A binder for this site faces a problem of mixed chemistry: oily leucine, valine and methionine side chains lie alongside arginines and acidic residues. Covering oily surface releases water favorably, but burying a charge without a partner is costly. The target is hypoxic response protein 1 from Actinoalloteichus, and the binder is a helical miniprotein of 74 residues.

Target sequence: MTAARHIMTPDPAFLRVEETLHSAVSRIQELDVESMPVCDSDGGLVAMLGQRDIMRQVLAGGLGRERTTIGELDGDKPVSILPDDSAEGLINIMIDHRLRRLPVLDGSRLIGVVSLAAAGEAMPDGDVALLIEALSIP

Starting binder: MSKEELRKELAKYLAKLYEEGEKEFEKIMKKKGKEDKKEAEKAYRKFRKIVFLALLKIYSMDAEELEKAKKLIE

Here is the predicted structure of the unmutated complex.
Amino acid sequence: MTAARHIMTPDPAFLRVEETLHSAVSRIQELDVESMPVCDSDGGLVAMLGQRDIMRQVLAGGLGRERTTIGELDGDKPVSILPDDSAEGLINIMIDHRLRRLPVLDGSRLIGVVSLAAAGEAMPDGDVALLIEALSIP
Amino acid sequence: MSKEELRKELAKYLAKLYEEGEKEFEKIMKKKGKEDKKEAEKAYRKFRKIVFLALLKIYSMDAEELEKAKKLIE
């Protein structure tokens, strides 16, 4: 069994709640990722901000000021996983929630991010990962 | 129309295009064979990038550029 702590990207790049939405969009594009963790000043995870979330906020009229911050956005509590969760369990969560990246929390602390690709590669049948990637698209 | 109002209108247009693109992609993924799905995935990834780059560009446009952009989408 392969656990999340063994396949995660440790110490992941994250956004702070005081960053502007413009900065977040720019960083997501630069890193070419579907989503990024968002942390408060205490280092606690408050969201996984993704492309879909940004467009939803734009439709709601949330992109009105150049200095609109990430912290001003409404959002649901993020789906997270534990360091000892199995790769198979992670994939099921990703499928159920239509997520390609999951934050790994140790208590309240963000310690890593697992991608669908990494979880799929950790499965005994690595070819399944290619089929699972189709689920990451809205 | 103010610069900020033009920016909001253009951003809403882009978000609507993004939403419509998601719907079209989902239809393709339900109906097409494996080869067509791969091509649709590549096209959809490019579409998302273009929409996001356009969103970034809106923030850097002046009032004249925003007015021109609004006319293009009308």

All structures and outcomes here are computed predictions, not laboratory measurements. Each round mutates the incumbent, the best binder so far, and only an improvement is carried forward.

Problem 1. What do Phe52 to His and Tyr59 to Ser, both in helix 2, do together?

Solution. The double mutant is predicted to bind worse. Both positions become more polar, but the starting binder has no reliably modelled placement, so contacts cannot explain the loss.

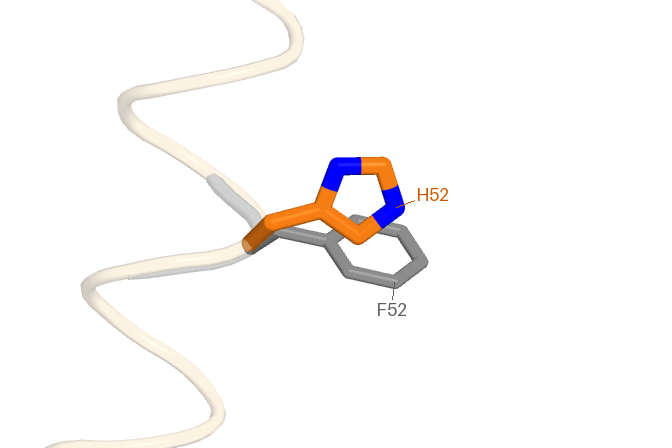
Phe52 to His, with the old binder overlaid on the new pose, the old side chain gray and the new orange; target residues, blue in close-ups, are too distant to appear here. Dashes in these pictures mark polar contacts in a single prediction; the text goes by what most predictions agree on, which may be fewer bonds.

Problem 2. How does Leu55 to Glu, in helix 2, fare?

Solution. Predicted binding is weaker. A charge replaces an oily side chain, but with the docking still uncertain, no particular contact can be blamed.

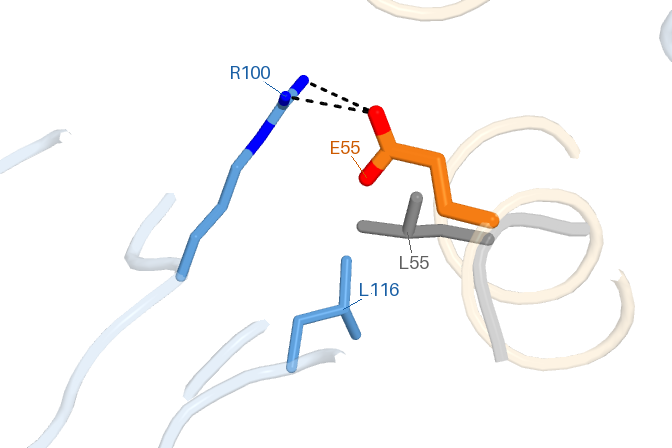
Leu55 to Glu, with the old binder overlaid on the new pose, near target Arg100 and Leu116.

Problem 3. What about Tyr59 to Arg?

Solution. This mutation is predicted to be harmful, so the starting binder remains the incumbent. An aromatic ring gives way to a flexible cation, again with no dependable pose to interpret.

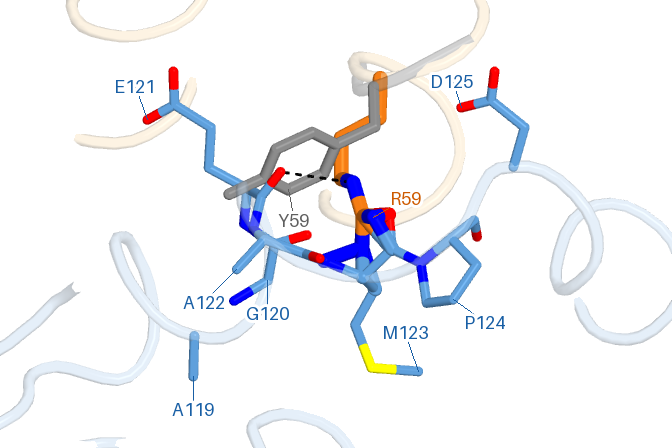
Tyr59 to Arg, with the old binder overlaid on the new pose, near target Ala119 through Asp125.

Problem 4. What follows from Glu41 to Tyr, in helix 2?

Solution. The design is predicted to bind better and becomes the incumbent. A credible pose emerges, in which Tyr41 hydrogen-bonds to target Glu34 and lies against target Arg100. Tyrosine plausibly suits this charged pair: its ring offers arginine a flat surface, and its hydroxyl can donate to an acid that glutamate would repel.

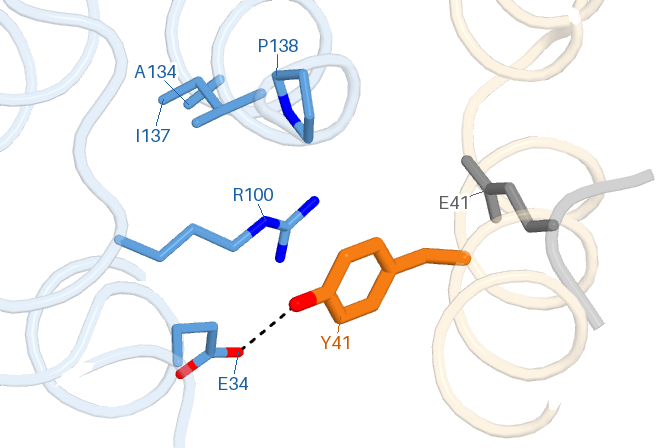
Glu41 to Tyr, with target Glu34, Arg100 and Pro138.

Problem 5. What does Tyr18 to Gln do in helix 1?

Solution. Predicted binding is about the same, so Tyr18 stays. The ring rests against target Gln51, Arg52 and Met55. Glutamine lets go of Arg52 but keeps the other two and hydrogen-bonds to Gln51, perhaps an even trade.

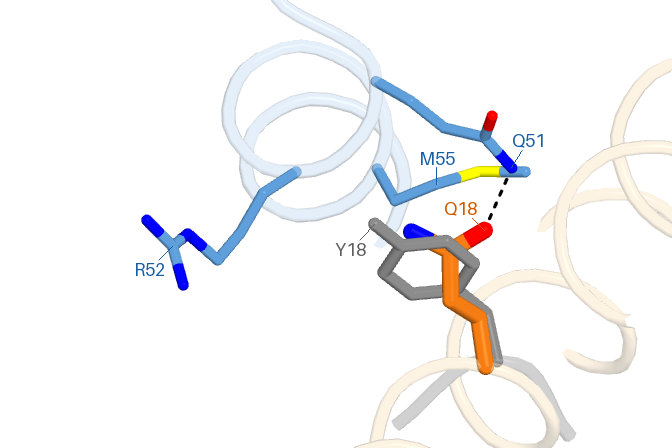
Tyr18 to Gln, with target Gln51, Arg52 and Met55.

Problem 6. How does Lys16 to His, in helix 1, compare?

Solution. It is predicted to be harmless, but is not kept. Histidine settles against target Leu59, which lysine only grazes, and this added contact appears to count for little.

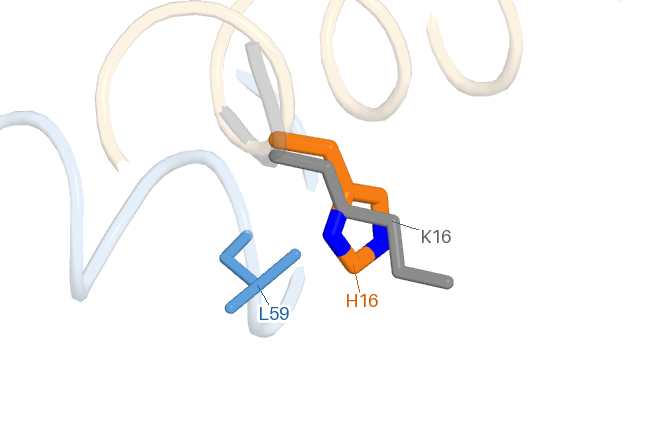
Lys16 to His, beside target Leu59.

Problem 7. What happens with Val51 to Tyr, in helix 2?

Solution. The modelled interaction is essentially unchanged, and the incumbent stands. Both side chains merely brush target Met55, suggesting that extra bulk here finds little to cover.

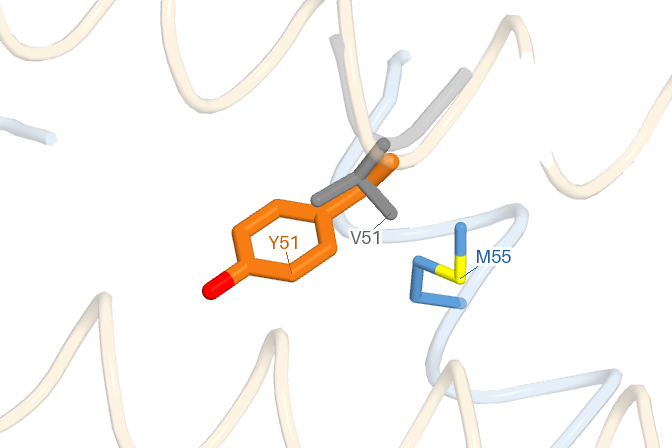
Val51 to Tyr, beside target Met55.

Problem 8. What is the effect of Glu22 to Asp, in helix 1?

Solution. The modelled interaction gets weaker, so Glu22 stays. Glutamate forms a salt bridge with target Arg52 and also contacts target Pro138. Aspartate has the same charge but is one methylene shorter and hardly reaches Arg52, so length probably matters.

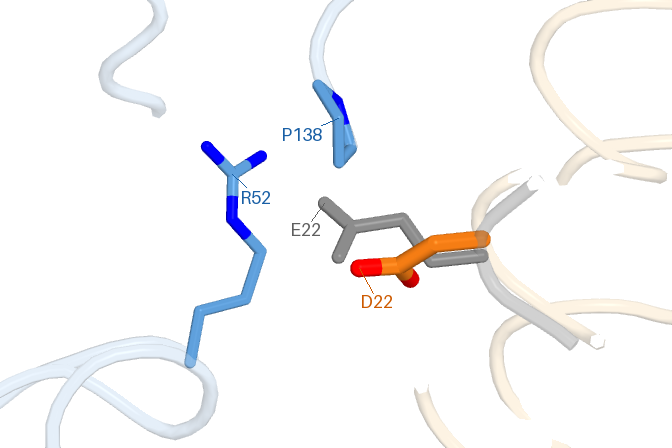
Glu22 to Asp, with target Arg52 and Pro138.

Problem 9. What comes of pairing Lys8 to Glu, in helix 1, with Ser60 to Asn, in helix 2?

Solution. Predicted binding is far stronger, and both mutations enter the incumbent. Lys8 contacts only target Gly62, whereas Glu8 also contacts target Leu63 and hydrogen-bonds to the backbone of Leu63 and Gly64. A carboxylate can accept hydrogen bonds from a loop's backbone amides, which lysine cannot.

Asn60 just skims target His22, where Ser60 has no lasting contact. Glu8 thus looks the likelier cause, though this round does not isolate it. Meanwhile, binder Tyr41 switches its hydrogen bond from target Glu34 to Arg100.

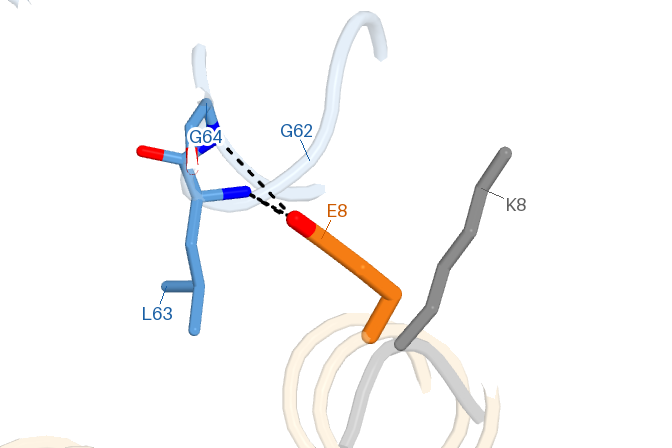
Lys8 to Glu, with target Gly62, Leu63 and Gly64.

Problem 10. How does Leu55 to Tyr fare?

Solution. The variant is predicted to bind far worse and is discarded. Leu55 sits against target Val25 and Met55. Tyrosine keeps both and adds target Val58, yet binder Arg7 loses its contact with target Leu63, and binder Glu8 its hydrogen bond to that residue. The larger, more polar side chain may fit this oily patch poorly and disturb the grip on the loop.

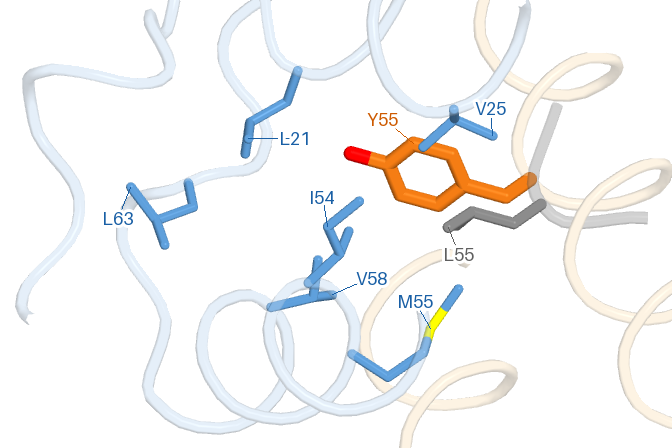
Leu55 to Tyr, with target Val25, Met55, Val58 and Leu63.

Problem 11. What does Glu22 to Leu do?

Solution. It is predicted to be harmful, and the incumbent holds. Leucine still touches target Pro138 but loses the salt bridge and packing with target Arg52. Together with the aspartate result, this suggests that the position needs both charge and reach.

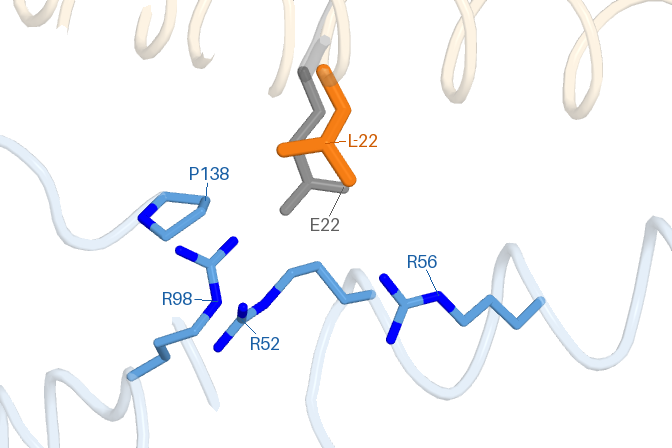
Glu22 to Leu, with target Arg52, Arg56, Arg98 and Pro138.

Problem 12. What happens with Tyr59 to Phe?

Solution. Predicted binding holds steady, and Tyr59 stays. Both rings lie against target His22, Val25 and Leu63, with phenylalanine also reaching Leu21. The hydroxyl therefore seems dispensable.

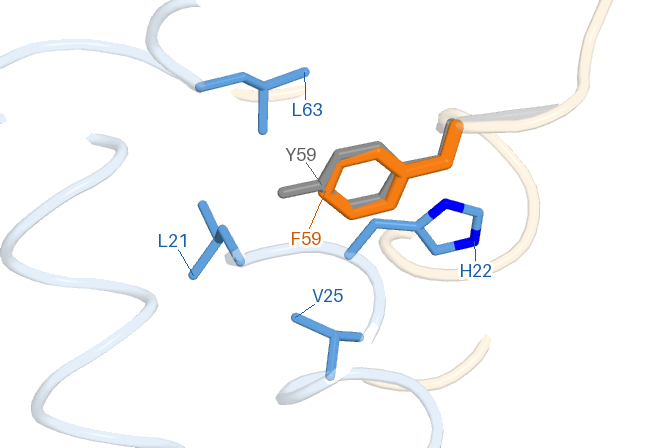
Tyr59 to Phe, with target Leu21, His22, Val25 and Leu63.

Problem 13. What about Glu26 to Pro, in helix 1?

Solution. The mutation is predicted to be harmless, though it is not adopted. Proline gives up the salt bridge to target Arg98 and often strains helices. A new bridge between binder Glu19 and target Arg56 may compensate.

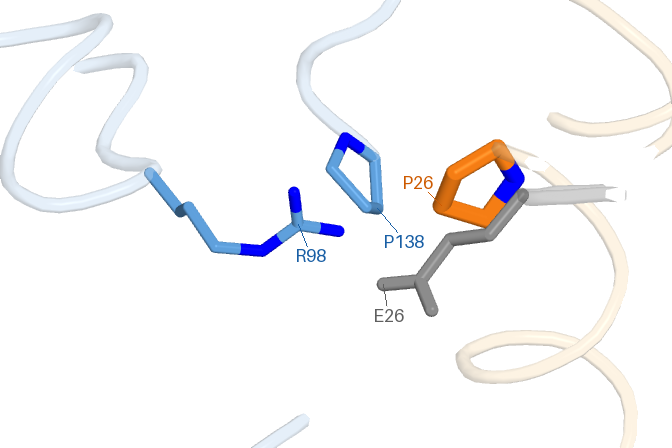
Glu26 to Pro, with target Arg98 and Pro138.

Problem 14. What do Lys37 to Ile and Lys49 to Thr, both in helix 2, do together?

Solution. Predicted binding is weaker, and neither is kept. Lys49 forms a salt bridge with target Asp32, while threonine only grazes target Gln29. Position 37 loses its faint contacts with target Ile132, Leu135 and Ser136, and binder Arg7 and Glu8 lose packing against target Leu63. The missing bridge is a plausible cause, but the two mutations cannot be separated.

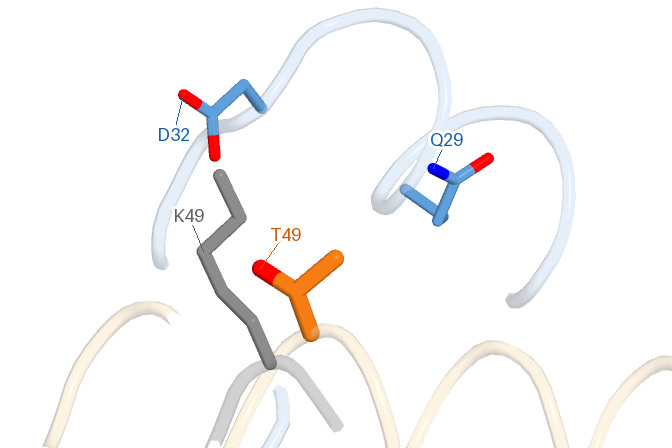
Lys49 to Thr, with target Gln29 and Asp32.

Problem 15. What is the effect of Glu19 to Leu, in helix 1?

Solution. The modelled interaction gets stronger, and Leu19 joins the incumbent. Glutamate scarcely meets target Leu59, whereas leucine nestles against target Met55, Arg56 and Leu59. Covering this largely oily surface probably outweighs the hydrogen bonds lost elsewhere, including that between binder Glu8 and target Gly64.

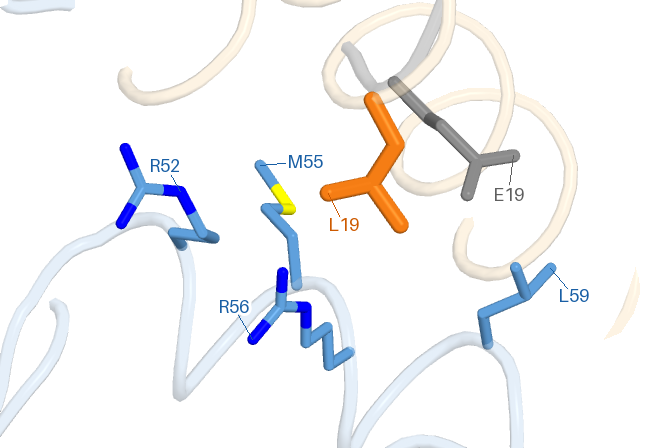
Glu19 to Leu, with target Arg52, Met55, Arg56 and Leu59.

Problem 16. How do Glu4 to Asp, in helix 1, and Tyr59 to Leu fare together?

Solution. The pair is predicted to bind about equally well, leaving the incumbent in place. Neither acid at position 4 engages the target steadily. Leu59 preserves the contacts with target His22, Val25 and Leu63, so a sizeable hydrophobic group may suffice without a ring.

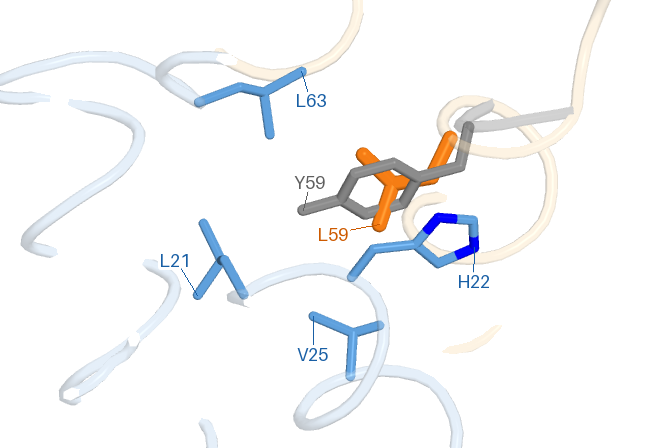
Tyr59 to Leu, with target Leu21, His22, Val25 and Leu63.

Problem 17. What follows from Leu53 to Lys, in helix 2, with Glu65 to Gln, in helix 3?

Solution. Together they are predicted to be harmless, but are not retained. Lysine leans on target Gln29 as leucine does, although the backbone hydrogen bond to it disappears. Position 65 has no persistent target contact in either form.

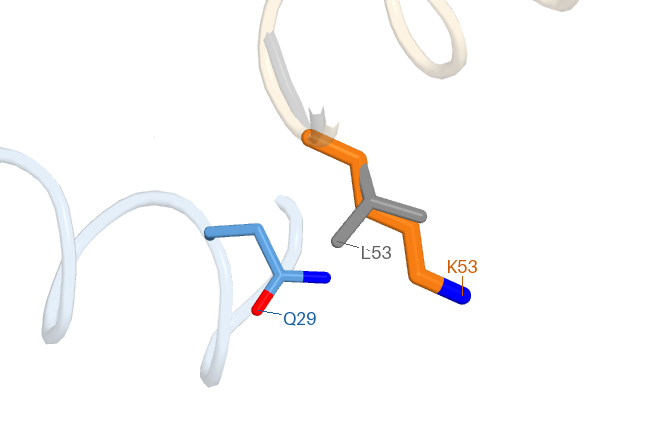
Leu53 to Lys, beside target Gln29.

The best design overall carries Lys8 to Glu, Glu19 to Leu, Glu41 to Tyr and Ser60 to Asn, and is predicted to bind far better than the starting binder.

Final binder: MSKEELREELAKYLAKLYLEGEKEFEKIMKKKGKEDKKEAYKAYRKFRKIVFLALLKIYNMDAEELEKAKKLIE

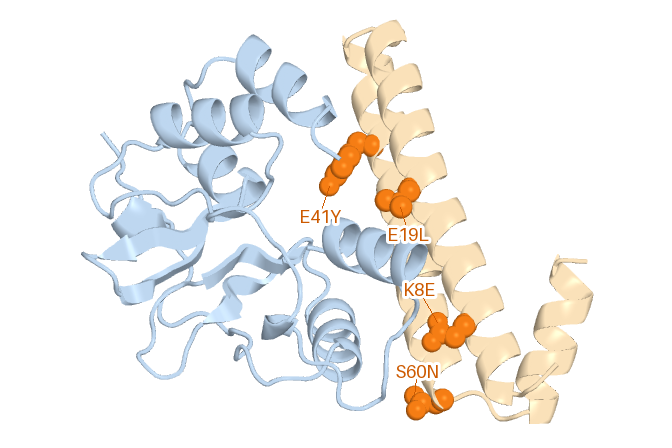
The final complex, with the target pale blue, the binder pale orange and the mutated side chains as orange spheres.

The predictions favor a hydrophobic center over target Val25, Met55, Val58 and Leu59, supplied by binder Ala15, Leu19, Phe52, Leu55, Leu56 and Tyr59. The case for Ala15, Phe52 and Leu56 rests mainly on modelled contacts, since none is mutated alone. Leucine suits binder positions 19 and 55, while position 59 accepts tyrosine, phenylalanine or leucine.

Around that center, they favor polar groups matched to their partners: binder Tyr41 at target Arg100, binder Glu22 at target Arg52 and, on the evidence of paired mutations, binder Glu8 at the target's Leu63 loop and binder Lys49 at target Asp32. The substitutions tried at binder positions 16, 18, 26, 51 and 53 change predicted binding little.

The changes they disfavor in the binder are shortening or neutralizing Glu22, placing glutamate or tyrosine at position 55 and, less certainly, removing the charge of Lys49 or making positions 52 and 59 strongly polar.